Engineer: The binder covers a mostly helical surface, rich in lysine and arginine, on a pyruvate kinase C-terminal domain-containing protein from candidate division MSBL1.

The target sequence is: MNRKDLQKELTLFKEKGSVNTRACFEAVADRINDLGLQYVIVASTSGETGAKAVNFFKKHDVKIVVVSHQYGFKKDGEIEFQDRYRRRIENSDNASLVITPDLLTRVPKITRGKYGGYNPLDLVADTLRIFSQGMKVCIEFTIQAADAGKIPVNEEIVAVAGTSSGADTGIVLQGQHSHKLFQMDVKEIICMPRDK

The starting minibinder, 85 residues long, is: SVLAELKEYEFQALERELTAEEIIAILRRLLEIVDEYADNARIVIKIEDIYFDLSDRYAQIQDEEVKRLFKELDQRIEEAEERNQ

Computed backbone of the complex, before any changes:
Amino acid sequence: MNRKDLQKELTLFKEKGSVNTRACFEAVADRINDLGLQYVIVASTSGETGAKAVNFFKKHDVKIVVVSHQYGFKKDGEIEFQDRYRRRIENSDNASLVITPDLLTRVPKITRGKYGGYNPLDLVADTLRIFSQGMKVCIEFTIQAADAGKIPVNEEIVAVAGTSSGADTGIVLQGQHSHKLFQMDVKEIICMPRDK
Amino acid sequence: SVLAELKEYEFQALERELTAEEIIAILRRLLEIVDEYADNARIVIKIEDIYFDLSDRYAQIQDEEVKRLFKELDQRIEEAEERNQ
Repeated sequence: MNRKDLQKELTLFKEKGSVNTRACFEAVADRINDLGLQYVIVASTSGETGAKAVNFFKKHDVKIVVVSHQYGFKKDGEIEFQDRYRRRIENSDNASLVITPDLLTRVPKITRGKYGGYNPLDLVADTLRIFSQGMKVCIEFTIQAADAGKIPVNEEIVAVAGTSSGADTGIVLQGQHSHKLFQMDVKEIICMPRDK
Repeated sequence: SVLAELKEYEFQALERELTAEEIIAILRRLLEIVDEYADNARIVIKIEDIYFDLSDRYAQIQDEEVKRLFKELDQRIEEAEERNQ
């Protein structure tokens, strides 16, 4: 029997978190090369992971879209994204920066506080976290990048995110704008932590 | 030249499996270079790239001197970057 299924290895990290950043980038790069992908989304709160991605992927002929959460996350008018890394990313020919509210969690918390009751986006976020915190961020930040006009939709891209910082989850997906959230098509799970 | 030396460390960071002693030697030399060339943005950026390559690849290293040198080098890189604003 001659099956035509695609068989790919999934890398499962023994522990979650930023210790996996290099291995995550390496696994992602292998898929970029094999599939000829042109966009990598990288989640980065402080910008350090984004700067590391600019360095790592400089030889891979890809566009890096660094995505971070909004001003006012901890203190009004302030952002955790450090100027040091912002300058590095914004001065790079192959990278851009997206700073937007967290799609699944920021506004839903406010509306729940005001009106009470259950918020369906919390369920979506918690379901994605069954895979990993990085999985939730990969899905969330792909929509944010698409709505910012920084990635194509209906095209395969890579998203990379982690737990607290760094990278420990990488996926291949077909991105969508926010109004088509459930039409996103995850094509591959490249890597994630085995234990959450 | 210093750029040729940095290119060699970049190769070692990326392509070779290094011992703790070899990493210590590289980090101590990078500290000297960042101090000497703090006003040269191109050299500082190259040192930061090598620092990222080493610190990510050896993130799980248990050697306490390596850990200390990673922290010291990151601080010196940041200080140099501020001078080059």

Analyst: All structures and binding changes here come from computational prediction, not measurement.

Engineer: The first mutant has the swaps E48K and F52E in helix 3. Binder Glu48 forms salt bridges with target Arg84 and Arg88, and Phe52 rests against target Ala51 and Lys52. Which way does predicted binding move?

Analyst: Downward, so the starting design stays. No reliable pose emerges. Lysine facing arginines and the loss of aromatic packing could each be responsible.

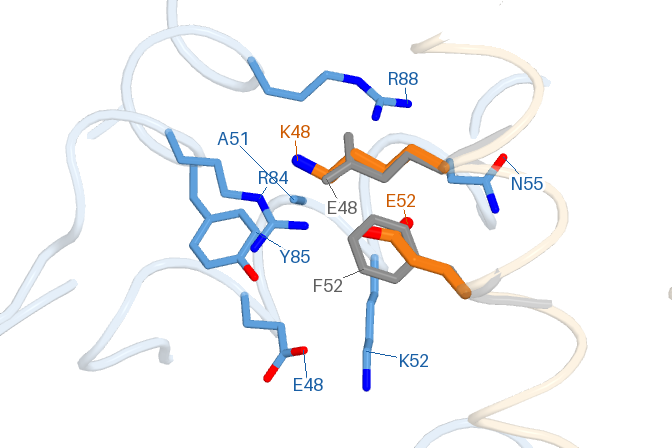
E48K and F52E are overlaid on the earlier pose near target Ala51, Lys52, Arg84 and Arg88, with old side chains gray, new ones orange and target residues blue. In every panel, a dashed line is a polar contact in that particular model; the text counts only contacts that most of the models share.

Engineer: Binder Gln60, in a loop, touches target Val19. Is Q60F expected to increase affinity?

Analyst: Yes, an increase is expected, and the swap is kept. Phenylalanine touches the same valine, probably offering it more nonpolar surface.

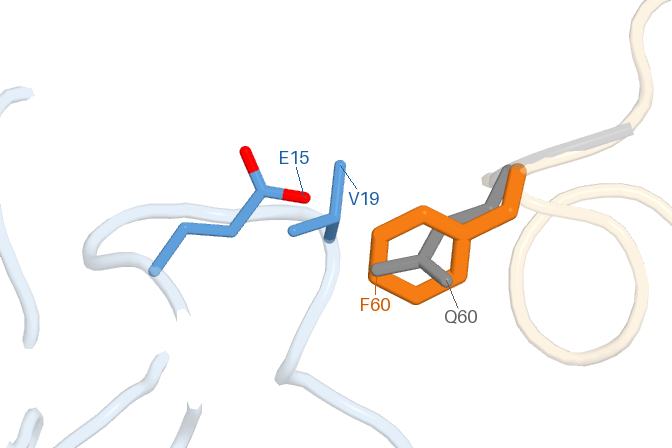
Q60F is shown with target Glu15 and Val19.

Engineer: Binder Ala59, in that loop, also touches target Val19. Asp74 in helix 4 pairs with target Arg84 but lies near target Glu48. After A59V and D74K, does predicted binding go down?

Analyst: No, it rises sharply, and both swaps carry forward. Val59 keeps the valine contact, while Lys74 bridges to target Glu48. Binder Phe52 also reaches that glutamate, though Asp49 loses its bridge to target Lys58. Turning repulsion into attraction plausibly helps, as may fuller packing, but neither swap is isolated.

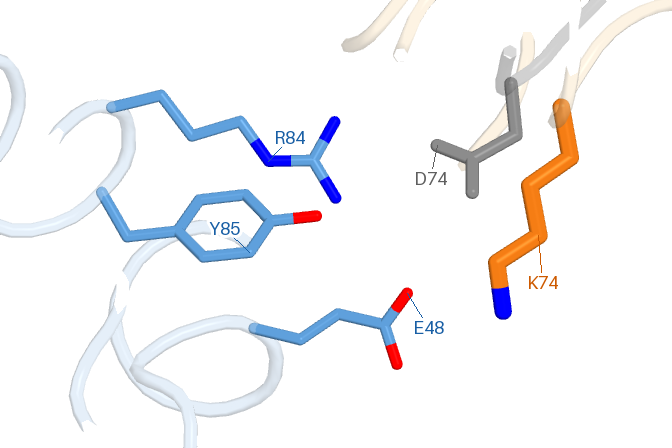
D74K is shown with target Glu48, Arg84 and Tyr85.

Engineer: Binder Leu14 in helix 1 and Arg57 in helix 3 only graze target Arg22. Does the mutant with L14D and R57K outperform the best design so far?

Analyst: No, predicted binding is on par, so it is set aside. Asp14 bridges to target Arg22 and Lys59, while Lys57 lies against that like-charged arginine. Attraction and repulsion may cancel.

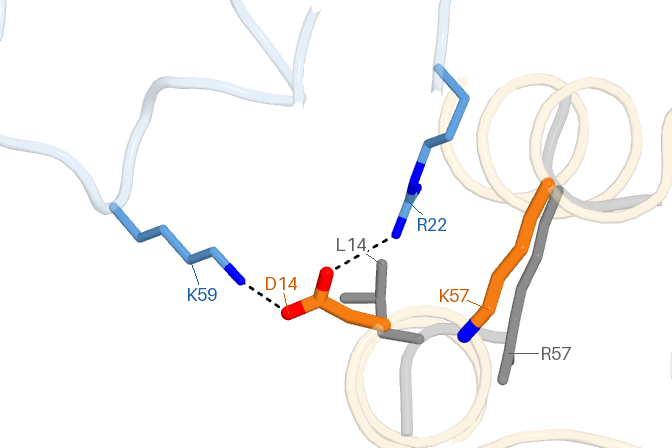
L14D and R57K are shown with target Arg22 and Lys59.

Engineer: Binder Asp56 in helix 3 packs and pairs with target Lys52, and Val59 meets target Val19. How do D56N and V59I affect the favorability of binding?

Analyst: It is predicted to fall steeply, and both are dropped. There is no dependable pose to interpret. Asparagine gives up the charge without adding nonpolar packing, and isoleucine may fit the loop poorly.

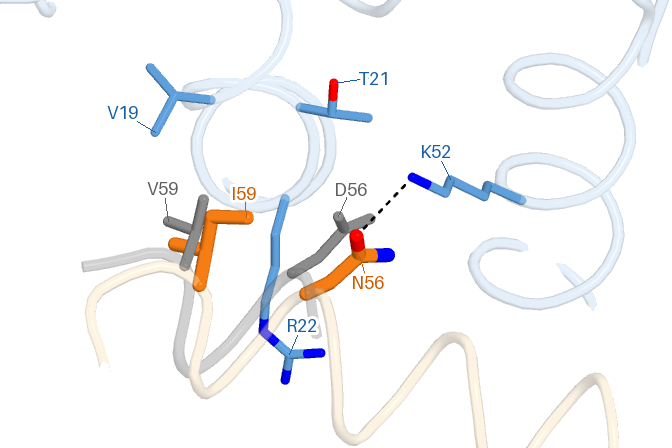
D56N and V59I are shown with target Val19, Thr21, Arg22 and Lys52.

Engineer: Binder Leu14 still grazes target Arg22, and Asp56 still pairs with target Lys52. How do L14D and D56M alter the interaction?

Analyst: The modelled interaction is enhanced, making this the best design so far. Asp14 bridges to target Lys59, and Met56 lies across target Thr21, Arg22, Phe25 and Lys52, although binder Arg57 now sits near the like charge of Arg22. Methionine's broad packing may outweigh the lost salt bridge, but that swap never appears alone.

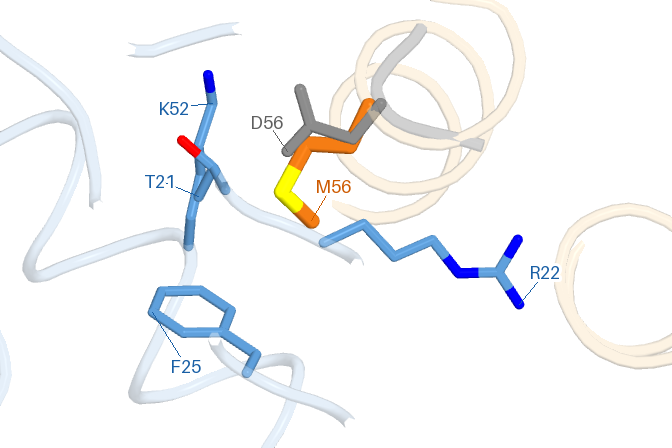
D56M is shown with target Thr21, Arg22, Phe25 and Lys52.

Engineer: In helix 3, binder Ile45 leans on target Arg88, and Arg57 on target Arg22. Where does predicted binding go with I45E and R57Y?

Analyst: Far downward, so neither stays. Glu45 adds a salt bridge to target Arg88, Tyr57 still touches target Arg22, and binder Asp49 regains target Lys58. Binder Phe52 loses contact with target Glu48, but the contacts hardly explain so large a drop.

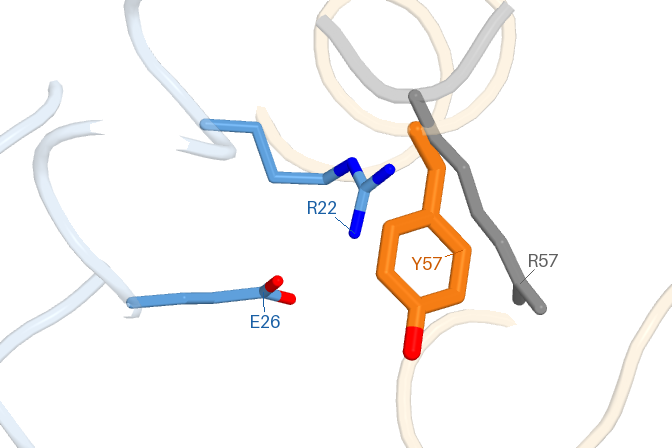
R57Y is shown with target Arg22 and Glu26.

Engineer: Binder Val59 sits against target Val19. Should V59F raise affinity?

Analyst: No, a large decrease is expected, and valine stays. Phenylalanine still reaches target Val19, but binder Phe52 comes away from target Glu48. The ring may be too bulky here, disturbing how the neighboring helix sits.

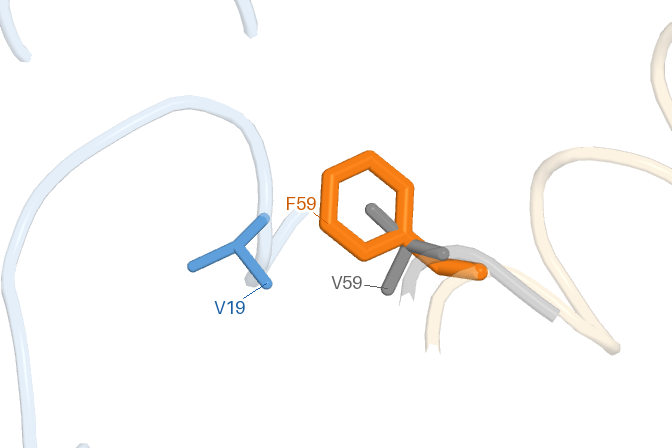
V59F is shown with target Val19.

Engineer: In helix 4, binder Lys74 pairs with target Glu48, while Ile77 has no consistent target contact. Do K74E and I77V lower predicted binding?

Analyst: Yes, it goes down, and both are discarded. Glu74 puts a negative charge beside target Glu48, and Val77 still lacks a steady partner. Repulsion is the likely cause, though the smaller valine could affect the binder's own packing.

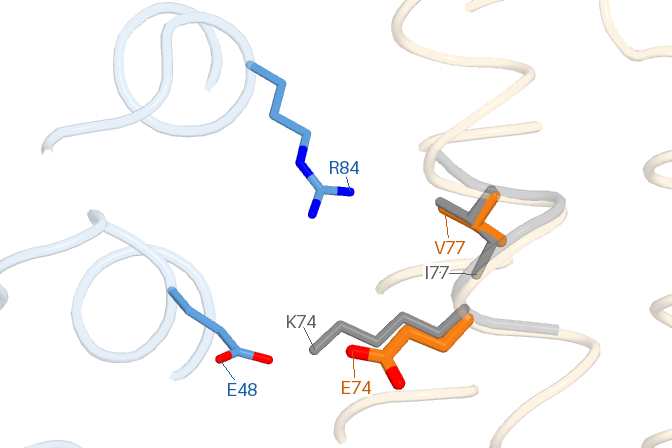
K74E and I77V are shown with target Glu48 and Arg84.

Engineer: Binder Phe52 covers target Glu48, Ala51 and Lys52. Does the F52D mutant beat the best design so far?

Analyst: No, it is predicted to underperform by a wide margin, so phenylalanine remains. Aspartate touches only target Lys52, and binder Met56 loses target Phe25. A short, charged side chain apparently cannot replace the ring's broad packing.

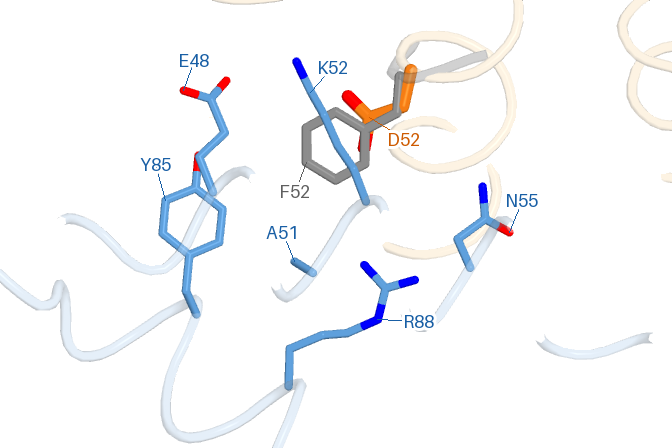
F52D is shown with target Glu48, Ala51, Lys52 and nearby residues.

Engineer: The binder's own Glu48 bridges target Arg84 and Arg88. What does E48W do to the favorability of binding?

Analyst: It falls greatly in the prediction, so glutamate stays. Tryptophan only brushes target Arg84, Tyr85 and Arg88, and the binder shifts. Its Phe52 loses target Glu48, and its Glu78 loses the bridge to target Arg84. The original salt bridges probably help hold the binder in position.

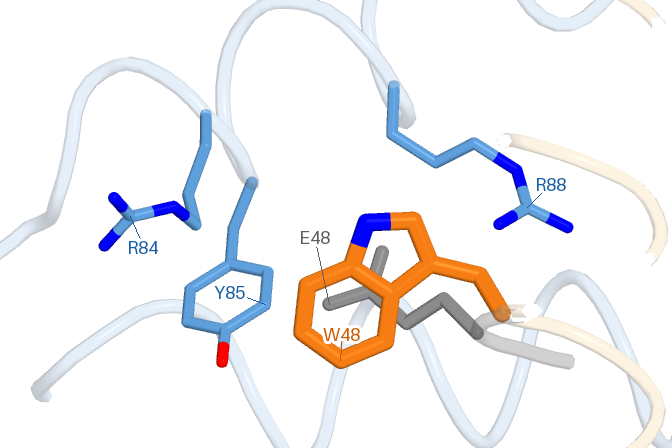
E48W is shown with target Arg84, Tyr85 and Arg88.

Engineer: Binder Asp14 pairs with target Lys59, while Asp49 in helix 3 touches target Asn55 and bridges to target Arg88. Describe how D14W and D49Q change the interaction.

Analyst: The computed interaction is greatly diminished, and neither is kept. The binder cannot be placed with confidence. Removing two acids facing a positive surface may be the cause, though their shares are unknown.

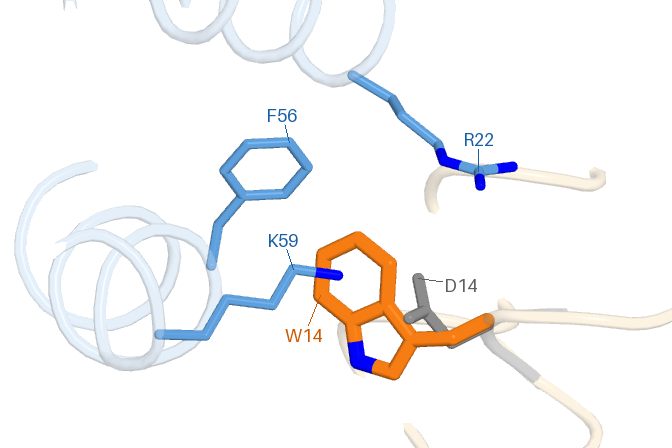
D14W is overlaid on the earlier pose beside target Arg22, Phe56 and Lys59.

Engineer: Binder Glu78 and Glu81, in helix 4, both pack and pair with target Arg84. In which direction do E78D and E81N move predicted binding?

Analyst: Downward, so both glutamates remain. Asp78 keeps only the salt bridge and Asn81 only the packing. A new hydrogen bond from binder Glu48 to target Tyr85 seems insufficient to offset the reduced reach and charge.

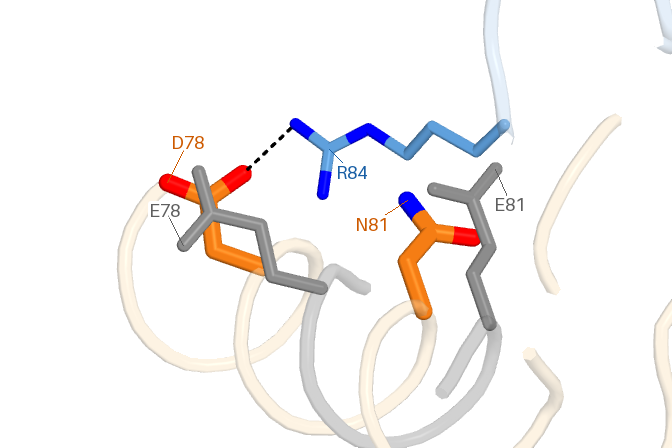
E78D and E81N are shown with target Arg84.

Engineer: Binder Ile45, Arg57 and Phe60 touch target Arg88, Arg22 and Val19, respectively. Are I45H, R57K and F60K expected to increase affinity?

Analyst: Yes, an increase is expected, and all three carry forward. Each keeps its partner, and Lys60 adds a bridge to target Glu15. Binder Asp49 regains target Lys58, Phe52 trades target Glu48 for Arg88, and Asp14 loses target Lys59. Lysine may suit position 60 because its carbon chain packs while its tip pairs, but the gain belongs to the set.

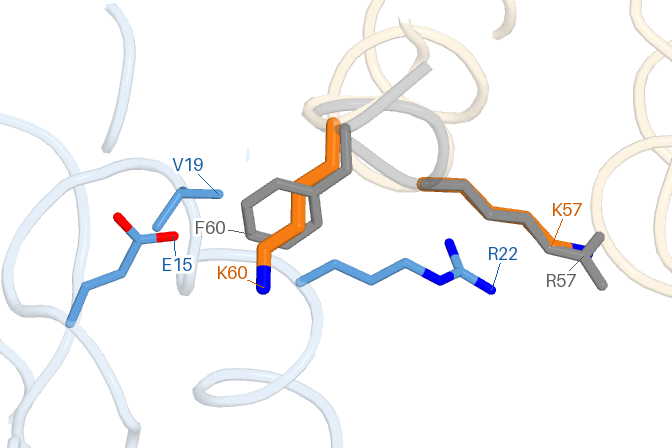
F60K and R57K are shown with target Glu15, Val19 and Arg22.

Engineer: Binder Glu78 packs and pairs with target Arg84, and Gln85, at the chain's end, touches target Arg87. Does predicted binding drop after E78N and Q85D?

Analyst: Yes, it drops, so neither is adopted. Asn78 still touches target Arg84, with a hydrogen bond replacing the salt bridge, while Asp85 gains a bridge to target Arg87. A charge pair at a possibly mobile terminus may be worth less than one on the helix.

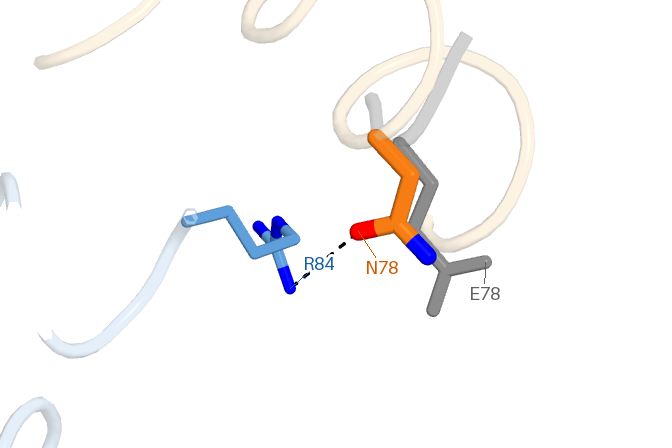
E78N is shown with target Arg84.

Engineer: Which design is best overall?

Analyst: The one carrying L14D, I45H, D56M, R57K, A59V, Q60K and D74K, which is predicted to bind far better than the start, with a confidently modelled interface.

Its sequence is: SVLAELKEYEFQADERELTAEEIIAILRRLLEIVDEYADNARIVHKIEDIYFDLSMKYVKIQDEEVKRLFKELKQRIEEAEERNQ

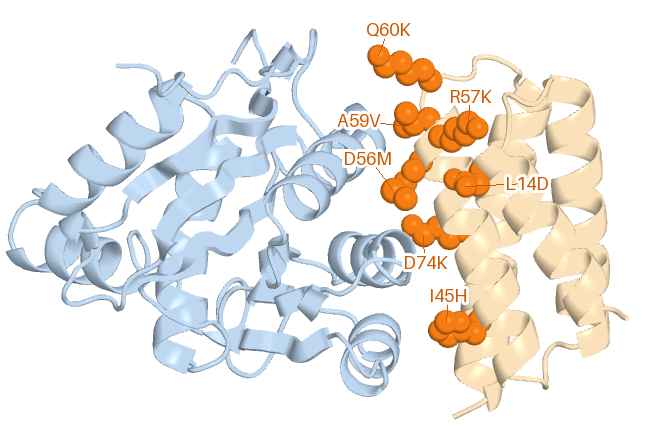
The final complex is shown with the target pale blue, the binder pale orange and side chains that differ from the start as orange spheres.

Engineer: What does this target want from a binder?

Analyst: The predictions favor acids facing its basic residues: binder Glu48, Asp49, Glu78 and Glu81 around target Arg84 and Arg88, with Glu10 and Asp14 toward target Lys58 and Arg22. Where the target is acidic, at Glu48 and Glu15, they favor lysines at binder positions 74 and 60. For packing, they favor an aromatic ring at binder position 52, a flexible methionine at 56 and a compact valine at 59.

Single swaps argue most clearly against aspartate at binder position 52, tryptophan at 48 and phenylalanine at 59. Combined swaps suggest also avoiding an acid at 74, and shortening or neutralizing the acids facing target Arg84. Extra salt bridges alone do not ensure better predicted binding.